# Side-chain changes in a minibinder against a Methylophilus STAS domain protein

The target is a STAS domain-containing protein from Methylophilus.

Target sequence: MINTNEARCALTFSGELNIYNVAETLAQIKAEMSKTLPIYVDLSEVDEADAAGLQILMAIRLHTLSHGLAFQLENPSEAVMALIELSDMAGFFGVTQVLTDIAA

Starting binder sequence: DEEEEEEDEEEEEIDEEIIEKVAKKLEQVLKKFGKDKKDEIVEIILSLFFGALKVAKKDAERDGEDDERLEKIIDKLLELFAWILEFVEELRDD

Structure prediction before any mutation:
């Protein structure tokens, strides 16, 4: 197993993940999602999200679960983390102590 | 019929109409997945959708939104949920 940049699928989102742009976001995911590579979701540029944005992340995670792919949310904002915790999905996304360990 | 409407006598009784709408749409979507309600993926999908509903409901409660506005948001979330299930099914290997 060689860890190369070509060996992963990076999904990058920016701005807001919400009900108003969810259709475009899903189309992007459908076009870019790998069925064989680890999926990394870069949320560093995402400022806000609502319940629809949460469902988008859910879709990606479900895809990785069904294909046995590694999954990671990168740099989720406080707004995104609040939604994940409110919905009790932190374990589902793997963002509990590992990703939210701000004591580092 | 595994969809029993065992409403808790807590706060959810006033949202009974919304829960019924969700259940009906979920049944339609689940038929596209081969109709296996005990599938582990189906349970995960249901839990996640209800988690998203918690987010929408709590935000509406904080902002003083009424049930009509919350219901419209839920309808849109249901449409998105159906889209997500089609997306997952399309990417699922045979």
């Amino acid at each position: 197993m060689i860890n190369t940049n070509e060996a992963r699928c990076a999904l990058t989102f920016s701005g807001e993940l919400n009900i108003y742009n969810v259709a475009e976001t899903l189309a992007q995911i459908k076009a870019e999602m790998s069925k064989t590579l680890p999926i990394y979701v870069d949320l560093s540029e995402v400022d806000e999200a609502d319940a629809a944005g949460l469902q988008i992340l859910m879709a990606i995670r479900l895809h990785t679960l069904s294909h046995g792919l590694a999954f990671q949310l990168e740099n989720p904002s406080e707004a995104v983390m609040a939604l994940i915790e409110l919905s009790d999905m932190a374990g589902f996304f793997g963002v509990t102590q590992v990703l939210t360990d701000i004591a580092a | 019929d595994e969809e029993e409407e065992e409403e808790d006598e807590e706060e959810e009784e006033i949202d009974e109409e919304i829960i019924e709408k969700v259940a009906k749409k979920l049944e339609q979507v689940l038929k596209k997945f081969g109709k296996d309600k005990k599938d582990e993926i189906v349970e995960i999908i249901l839990s996640l959708f209800f988690g998203a509903l918690k987010v929408a409901k709590k935000d509406a409660e904080r902002d003083g939104e009424d049930d009509e506005r919350l219901e419209k948001i839920i309808d849109k979330l249901l449409e998105l949920f159906a889209w997500i299930l089609e997306f997952v099914e399309e990417l699922r290997d045979d």

Every structure and binding outcome described here is a computed prediction, and none has been measured.

## G51N/A56Y

Introducing G51N/A56Y into the binder sharply lowers its predicted affinity, so the starting design remains the running best. The original glycine and alanine, both in helix 2, only graze target S87 and A51, respectively. The variant has no reliably modelled complex. Larger side chains may not fit where the helix approaches the target, but either change could be responsible.

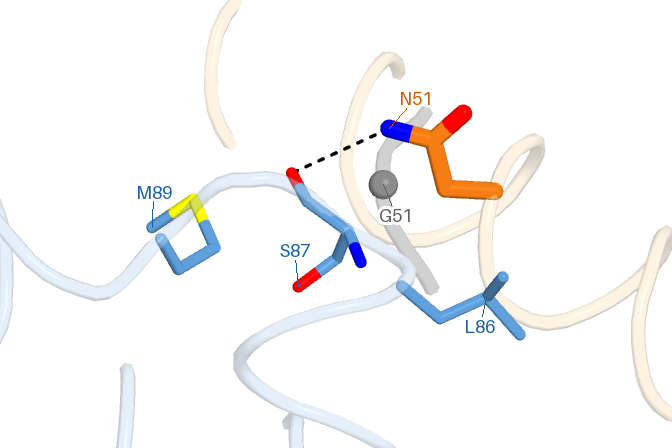
G51N near target L86, S87 and M89, with the old side chain gray, the new one orange and target residues blue. Each close-up shows one of several predicted models, with close polar atoms joined by dashes; the text goes by what most predictions agree on, which may be fewer bonds.

## E17K/A52V

When introduced into this binder, E17K/A52V improves predicted binding, and both changes are carried forward. Binder position 17, in helix 1, makes no lasting target contact with either charge. In helix 2, valine rests against target Q55 as alanine did, with more nonpolar surface.

Elsewhere, the backbone of binder F81 gains a hydrogen bond to target Q55 and binder D94 forms a salt bridge with target K35, while binder L77 stops packing against that glutamine. Valine may settle the interface better, though its effect is not isolated.

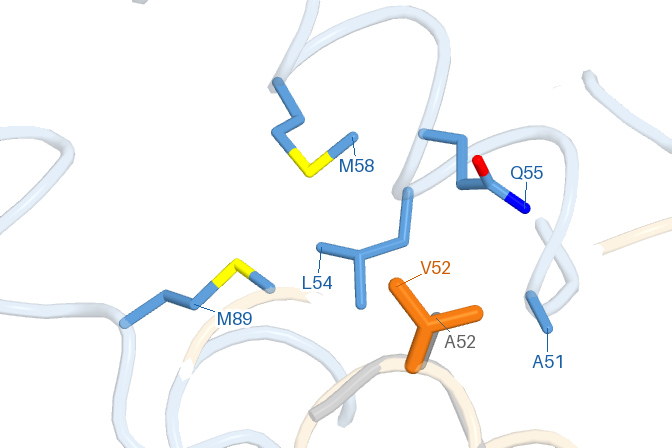
A52V among target A51, L54, Q55, M58 and M89.

## D59N/L91F

The D59N/L91F pair seems to do little to predicted binding and is not kept. In helix 2, asparagine preserves the aspartate's contact with target D50 and its hydrogen bond to the backbone of target A51, so the charge looks dispensable. In helix 3, phenylalanine keeps leucine's contacts with target K35 and H63, reaches M33, and hydrogen-bonds to K35 through its backbone. The added contact brings no evident benefit.

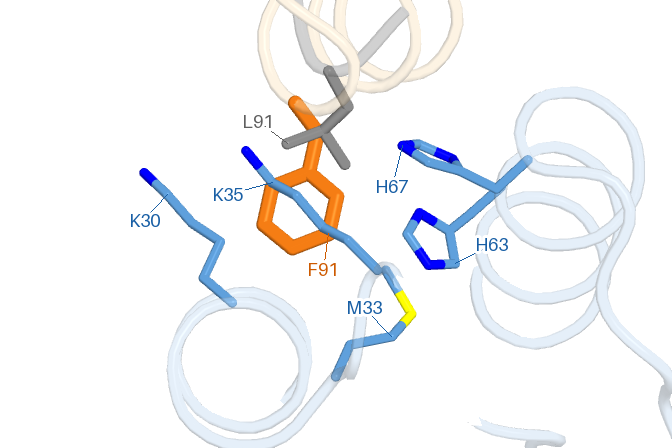
L91F beside target K30, M33, K35, H63 and H67.

## V52L/L77I

Against the target, the V52L/L77I variant is predicted to perform worse than the running best and is dropped. Leucine at binder position 52 reaches beyond target Q55 to L54, M58 and M89. Isoleucine at 77, in helix 3, retains contact with target A51 and the backbone hydrogen bond to Q55, but loses target A52.

Binder K54 gains a salt bridge with target D88, while the bond from binder F81 to target Q55 disappears. Touching more residues need not mean fitting better, and the longer leucine may shift the neighboring helix.

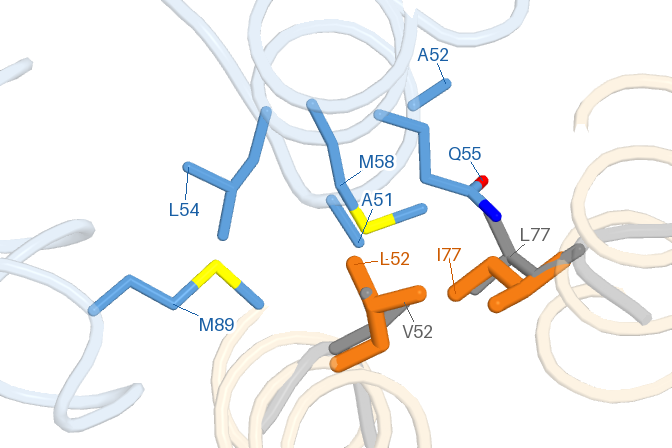
V52L/L77I with target A51, A52, L54, Q55, M58 and M89.

## L80S/I84Y

With L80S/I84Y, the complex is predicted to form less readily, and the running best stands. Both positions lie in helix 3. Leucine packs against target V22, A52 and Q55, whereas the small, polar serine only brushes the surface. Tyrosine keeps isoleucine's contact with target A59 but trades Q55 and M58 for L62. The links from binder F81 to target Q55 and binder D94 to target K35 also go. This largely nonpolar patch probably suits aliphatic side chains better.

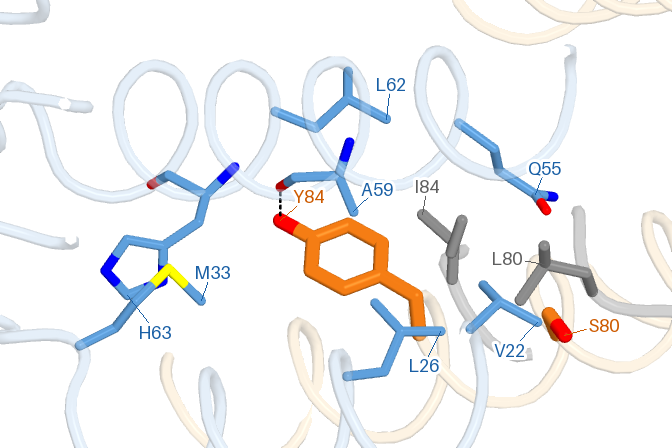
L80S/I84Y against target V22, L26, Q55, A59 and L62.

## L48E/L80I

For the L48E/L80I variant, we'd expect weaker binding than the running best's, so it is set aside. Binder L48, in helix 2, lies against target M58, M89 and F92. Glutamate loses M58 and puts a charge beside the remaining hydrophobic residues, which is probably costly because it must shed water. Isoleucine at 80 keeps target V22 and Q55 but loses A52. Binder E90 gains a salt bridge with target K30, while binder F81 loses its bond to target Q55.

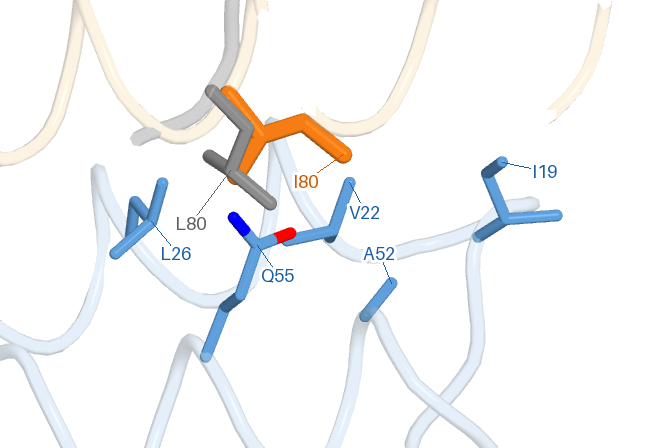
L80I near target I19, V22, L26, A52 and Q55.

## K54R/D59S

Introducing K54R/D59S leaves predicted affinity about the same, and neither change is adopted. In helix 2, lysine's packing against target L86 gives way to a hydrogen bond from arginine to that residue's backbone. Serine loses the aspartate's contacts with target D50 and A51, while binder V55 picks up target S87. Either these contacts matter little or the gains and losses cancel.

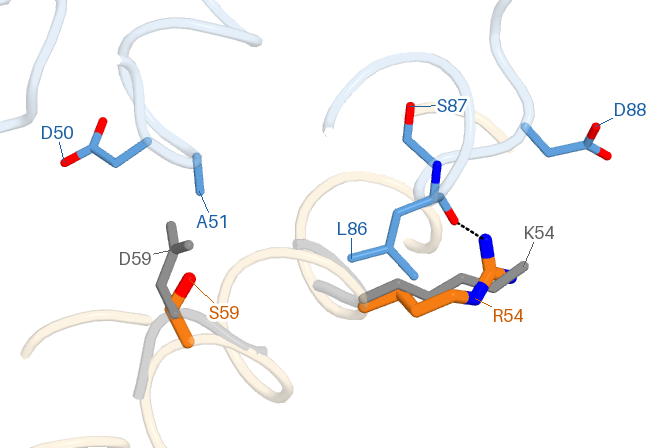
K54R/D59S beside target D50, A51, L86, S87 and D88.

## L91A/R92A

In this binder, L91A/R92A has little effect on predicted binding, and the running best is unchanged. Alanine at 91 gives up leucine's packing against target K35 and H63, and its backbone bonds to target H67. Position 92 only skims target S66 and H67 before and after. Since both shrinking and enlarging residue 91 are tolerated, this end of helix 3 appears undemanding.

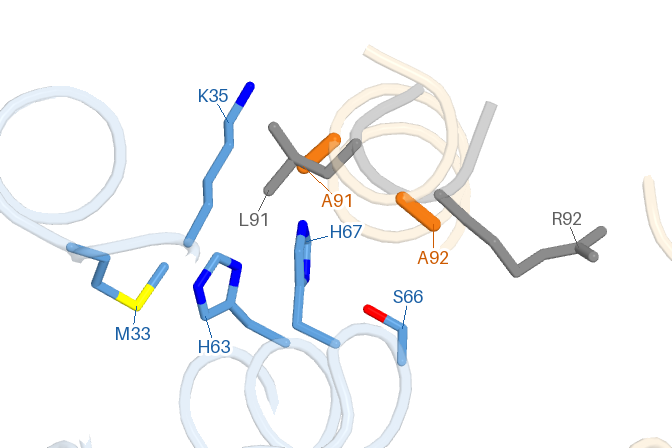
L91A/R92A near target M33, K35, H63, S66 and H67.

## L48M/F81N

The L48M/F81N pair seems to hurt predicted binding and is discarded. Methionine keeps target M58 and reaches L62, but leaves M89 and F92. In helix 3, binder F81 packs against target Q55 and M58. Asparagine replaces that packing, and the backbone bond, with a side-chain hydrogen bond to Q55. Binder I84 also loses target M58, and binder D94 loses its salt bridge. A polar contact may be poor compensation for lost hydrophobic packing.

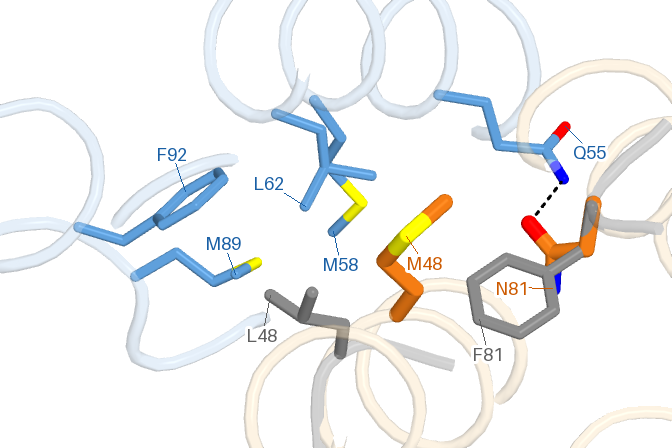
L48M/F81N with target Q55, M58, L62, M89 and F92.

## L80V/F81E

Against the target, L80V/F81E is predicted to fare worse than the running best, which stays in place. The shorter valine holds target V22 and Q55 but loses A52. Glutamate, like asparagine before it, hydrogen-bonds to target Q55 and abandons M58. Binder I84 again loses that methionine, although binder V52 now reaches it. The repeated pattern suggests that the ring of binder F81 helps organize the packing here.

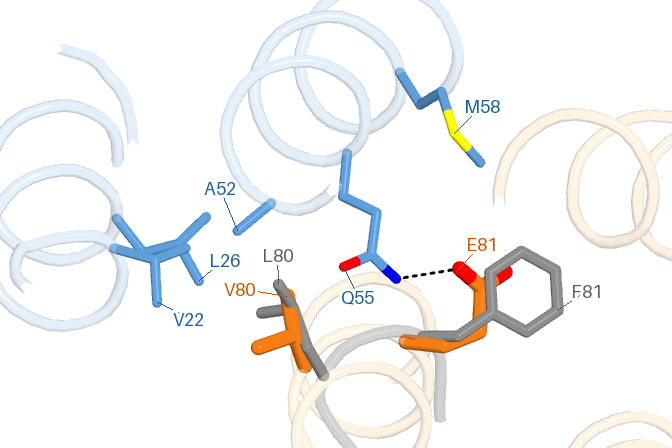
L80V/F81E against target V22, L26, A52, Q55 and M58.

## F81Q/R92E

With F81Q/R92E, the modelled complex forms less readily, so neither change is retained. Glutamine hydrogen-bonds to target Q55, and binder positions 81 and 84 both lose target M58 once more. Glutamate at 92 gives up only arginine's faint contact with target S66 and H67. Since alanine is tolerated there and every polar replacement of F81 accompanies a setback, losing the ring is the likelier cause.

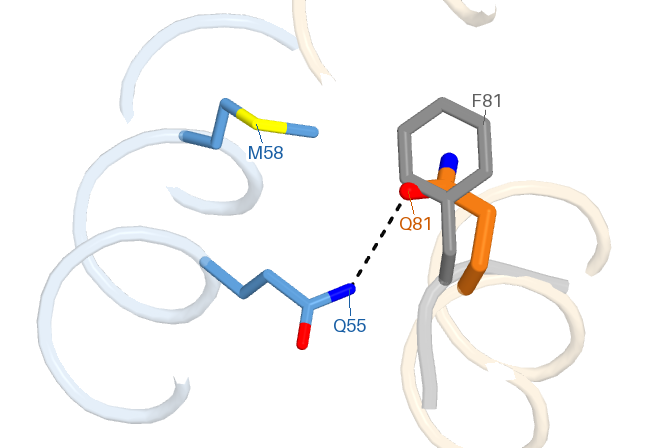
F81Q beside target Q55 and M58.

## G51K/L77A

For G51K/L77A, we'd expect binding to be weaker than the running best's, and the variant is not kept. Where glycine hardly meets the target, lysine packs against target S87 and M89 and hydrogen-bonds to the S87 backbone. Alanine at 77 keeps the backbone bond to target Q55 but loses leucine's packing on target A51 and A52. Binder I84 loses target M58, and binder D94 loses target K35. The vacated space at 77 may outweigh lysine's contacts, or lysine may itself displace helix 2.

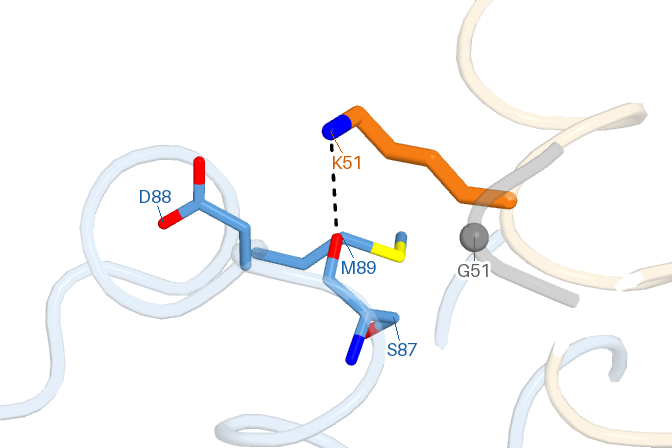
G51K near target S87, D88 and M89.

## L77N/L80I

Introducing L77N/L80I raises predicted affinity, and this variant becomes the running best. Asparagine gives up leucine's packing but hydrogen-bonds to target Q55 and the backbone of target A52, while keeping its own backbone bond to Q55. Isoleucine at 80 exchanges target A52 for I19 and retains V22 and Q55. Binder L48, V55 and W83 gain target L62, S87 and A23, respectively, though binder D94 loses its salt bridge.

An amide can satisfy polar groups that leucine, isoleucine and alanine cannot, which plausibly explains the gain. L80I also appeared in a weaker variant with L48E, so its own contribution is uncertain.

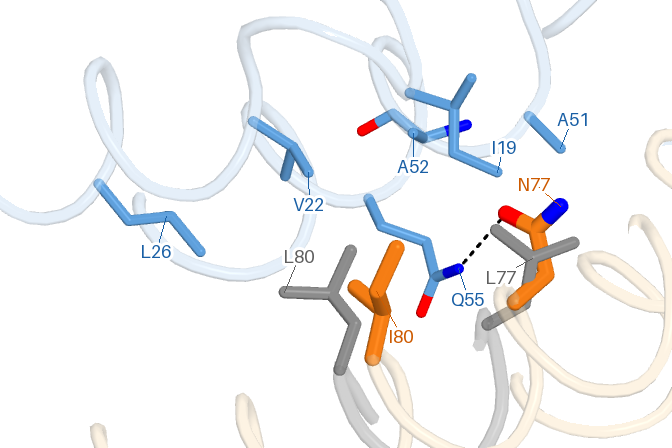
L77N/L80I among target I19, V22, L26, A51, A52 and Q55.

## K54Y/V55T

When introduced into this binder, K54Y/V55T impairs predicted binding and is left behind. In the current running best, binder K54 forms a salt bridge with target D88, which tyrosine replaces with packing on target L86. Binder V55, also in helix 2, nestles among target A51, L54, L86 and S87, and threonine keeps only A51 and L86. Threonine resembles valine in shape, so its hydroxyl may be what suits this mostly nonpolar site poorly.

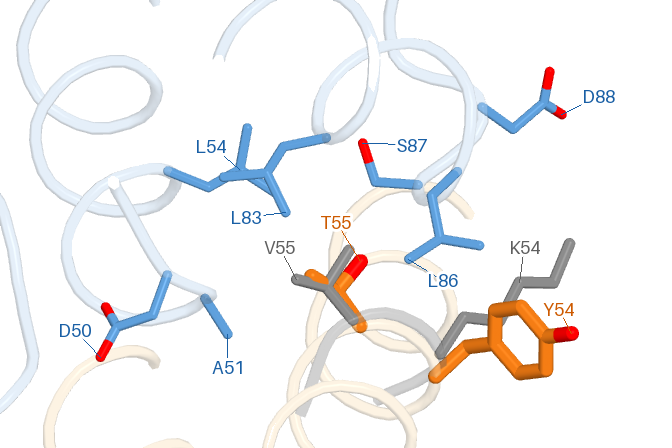
K54Y/V55T with target A51, L54, L86, S87 and D88.

## V55K/I84S

The V55K/I84S pair seems to hurt predicted binding severely and is not carried forward. It puts a long, charged side chain in valine's hydrophobic site and removes the isoleucine that spans target L26, Q55, M58 and A59. No dependable complex emerges, so the new contacts are unknown. Weakening the nonpolar packing of both helices at once is a plausible cause.

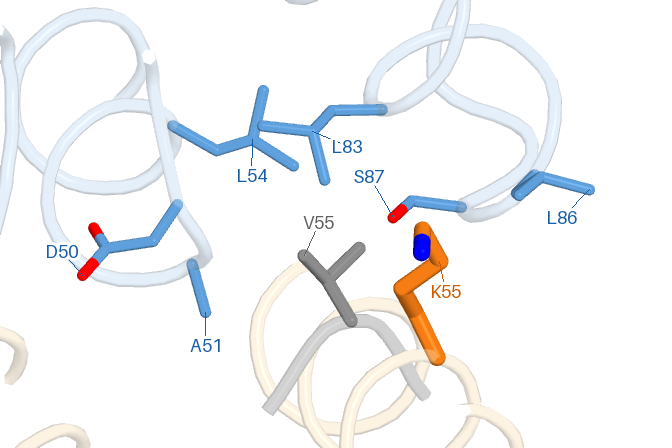
V55K near target A51, L54, L83, L86 and S87.

## K54E/K58R

Against the target, K54E/K58R is predicted to perform on par with the running best, which is retained. Glutamate loses the salt bridge to target D88 and only brushes L86. Arginine at 58, in helix 2, lies against target L86 as lysine did. The salt bridge thus appears expendable, which points toward V55T as the costlier half of K54Y/V55T.

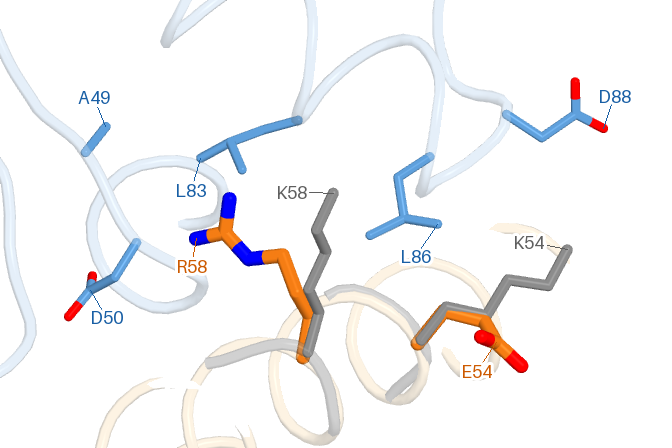
K54E/K58R beside target D50, L83, L86 and D88.

## F87M/D94Q

With F87M/D94Q, the complex is predicted to form more readily, and both changes are kept. In helix 3, methionine retains phenylalanine's contact with target K30 but loses M33 and A59. The terminal binder residue, D94, has no stable contact in the running best, whereas glutamine hydrogen-bonds to target K35. Binder W83 loses target A23. That new bond or methionine's flexibility may help, but the contacts do not clearly explain the gain.

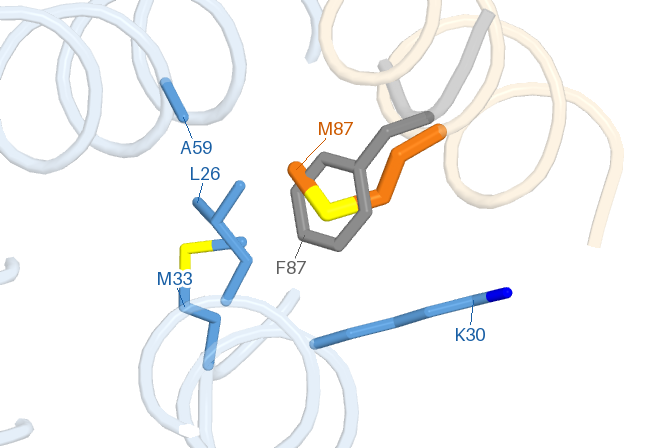
F87M against target L26, K30, M33 and A59.

## The overall best design

The best design carries E17K/A52V/L77N/I80's accumulated changes together with the last pair, in full E17K/A52V/L77N/L80I/F87M/D94Q. It is predicted to bind far better than the starting design, with a confidently modelled interface.

Final binder sequence: DEEEEEEDEEEEEIDEKIIEKVAKKLEQVLKKFGKDKKDEIVEIILSLFFGVLKVAKKDAERDGEDDERLEKIIDKNLEIFAWILEMVEELRDQ

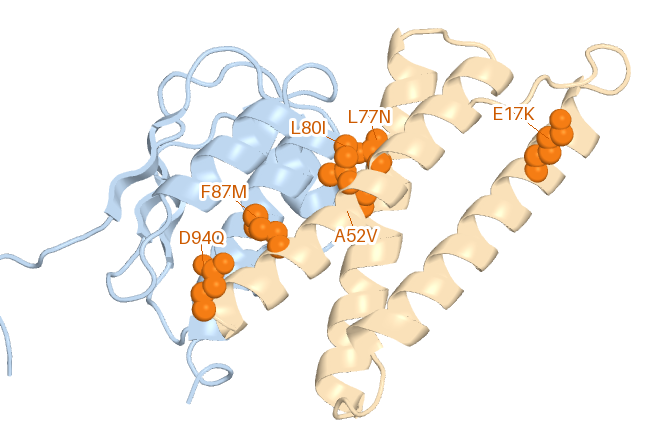
The final complex, with the target pale blue, the binder pale orange and side chains that differ from the start as orange spheres.

## What this target wants from a binder

The predictions favor hydrophobic packing from helices 2 and 3, though the paired changes make each preference an inference. In helix 2, they favor leucine at 48 against target M58, L62, M89 and F92, a compact valine at 52 against target Q55, and valine at 55 among target A51, L54, L83, L86 and S87. In helix 3, they favor isoleucine or leucine at 80 against target V22, phenylalanine at 81 over target M58, and isoleucine at 84 across target L26, Q55, M58 and A59.

The favored polar residue within this core is asparagine at binder position 77, bonding to target Q55 and the backbone of target A52. Near the binder's end, methionine at 87 and glutamine at 94 are favored together, facing target K30 and K35. Binder positions 54, 58, 59, 91 and 92 appear more permissive.

The predictions argue against polar or charged side chains at binder positions 48, 55, 80, 81 and 84, and suggest caution with added bulk at 51, 52 and 56. A new hydrogen bond or a longer list of contacts is not in itself a sign of a better fit.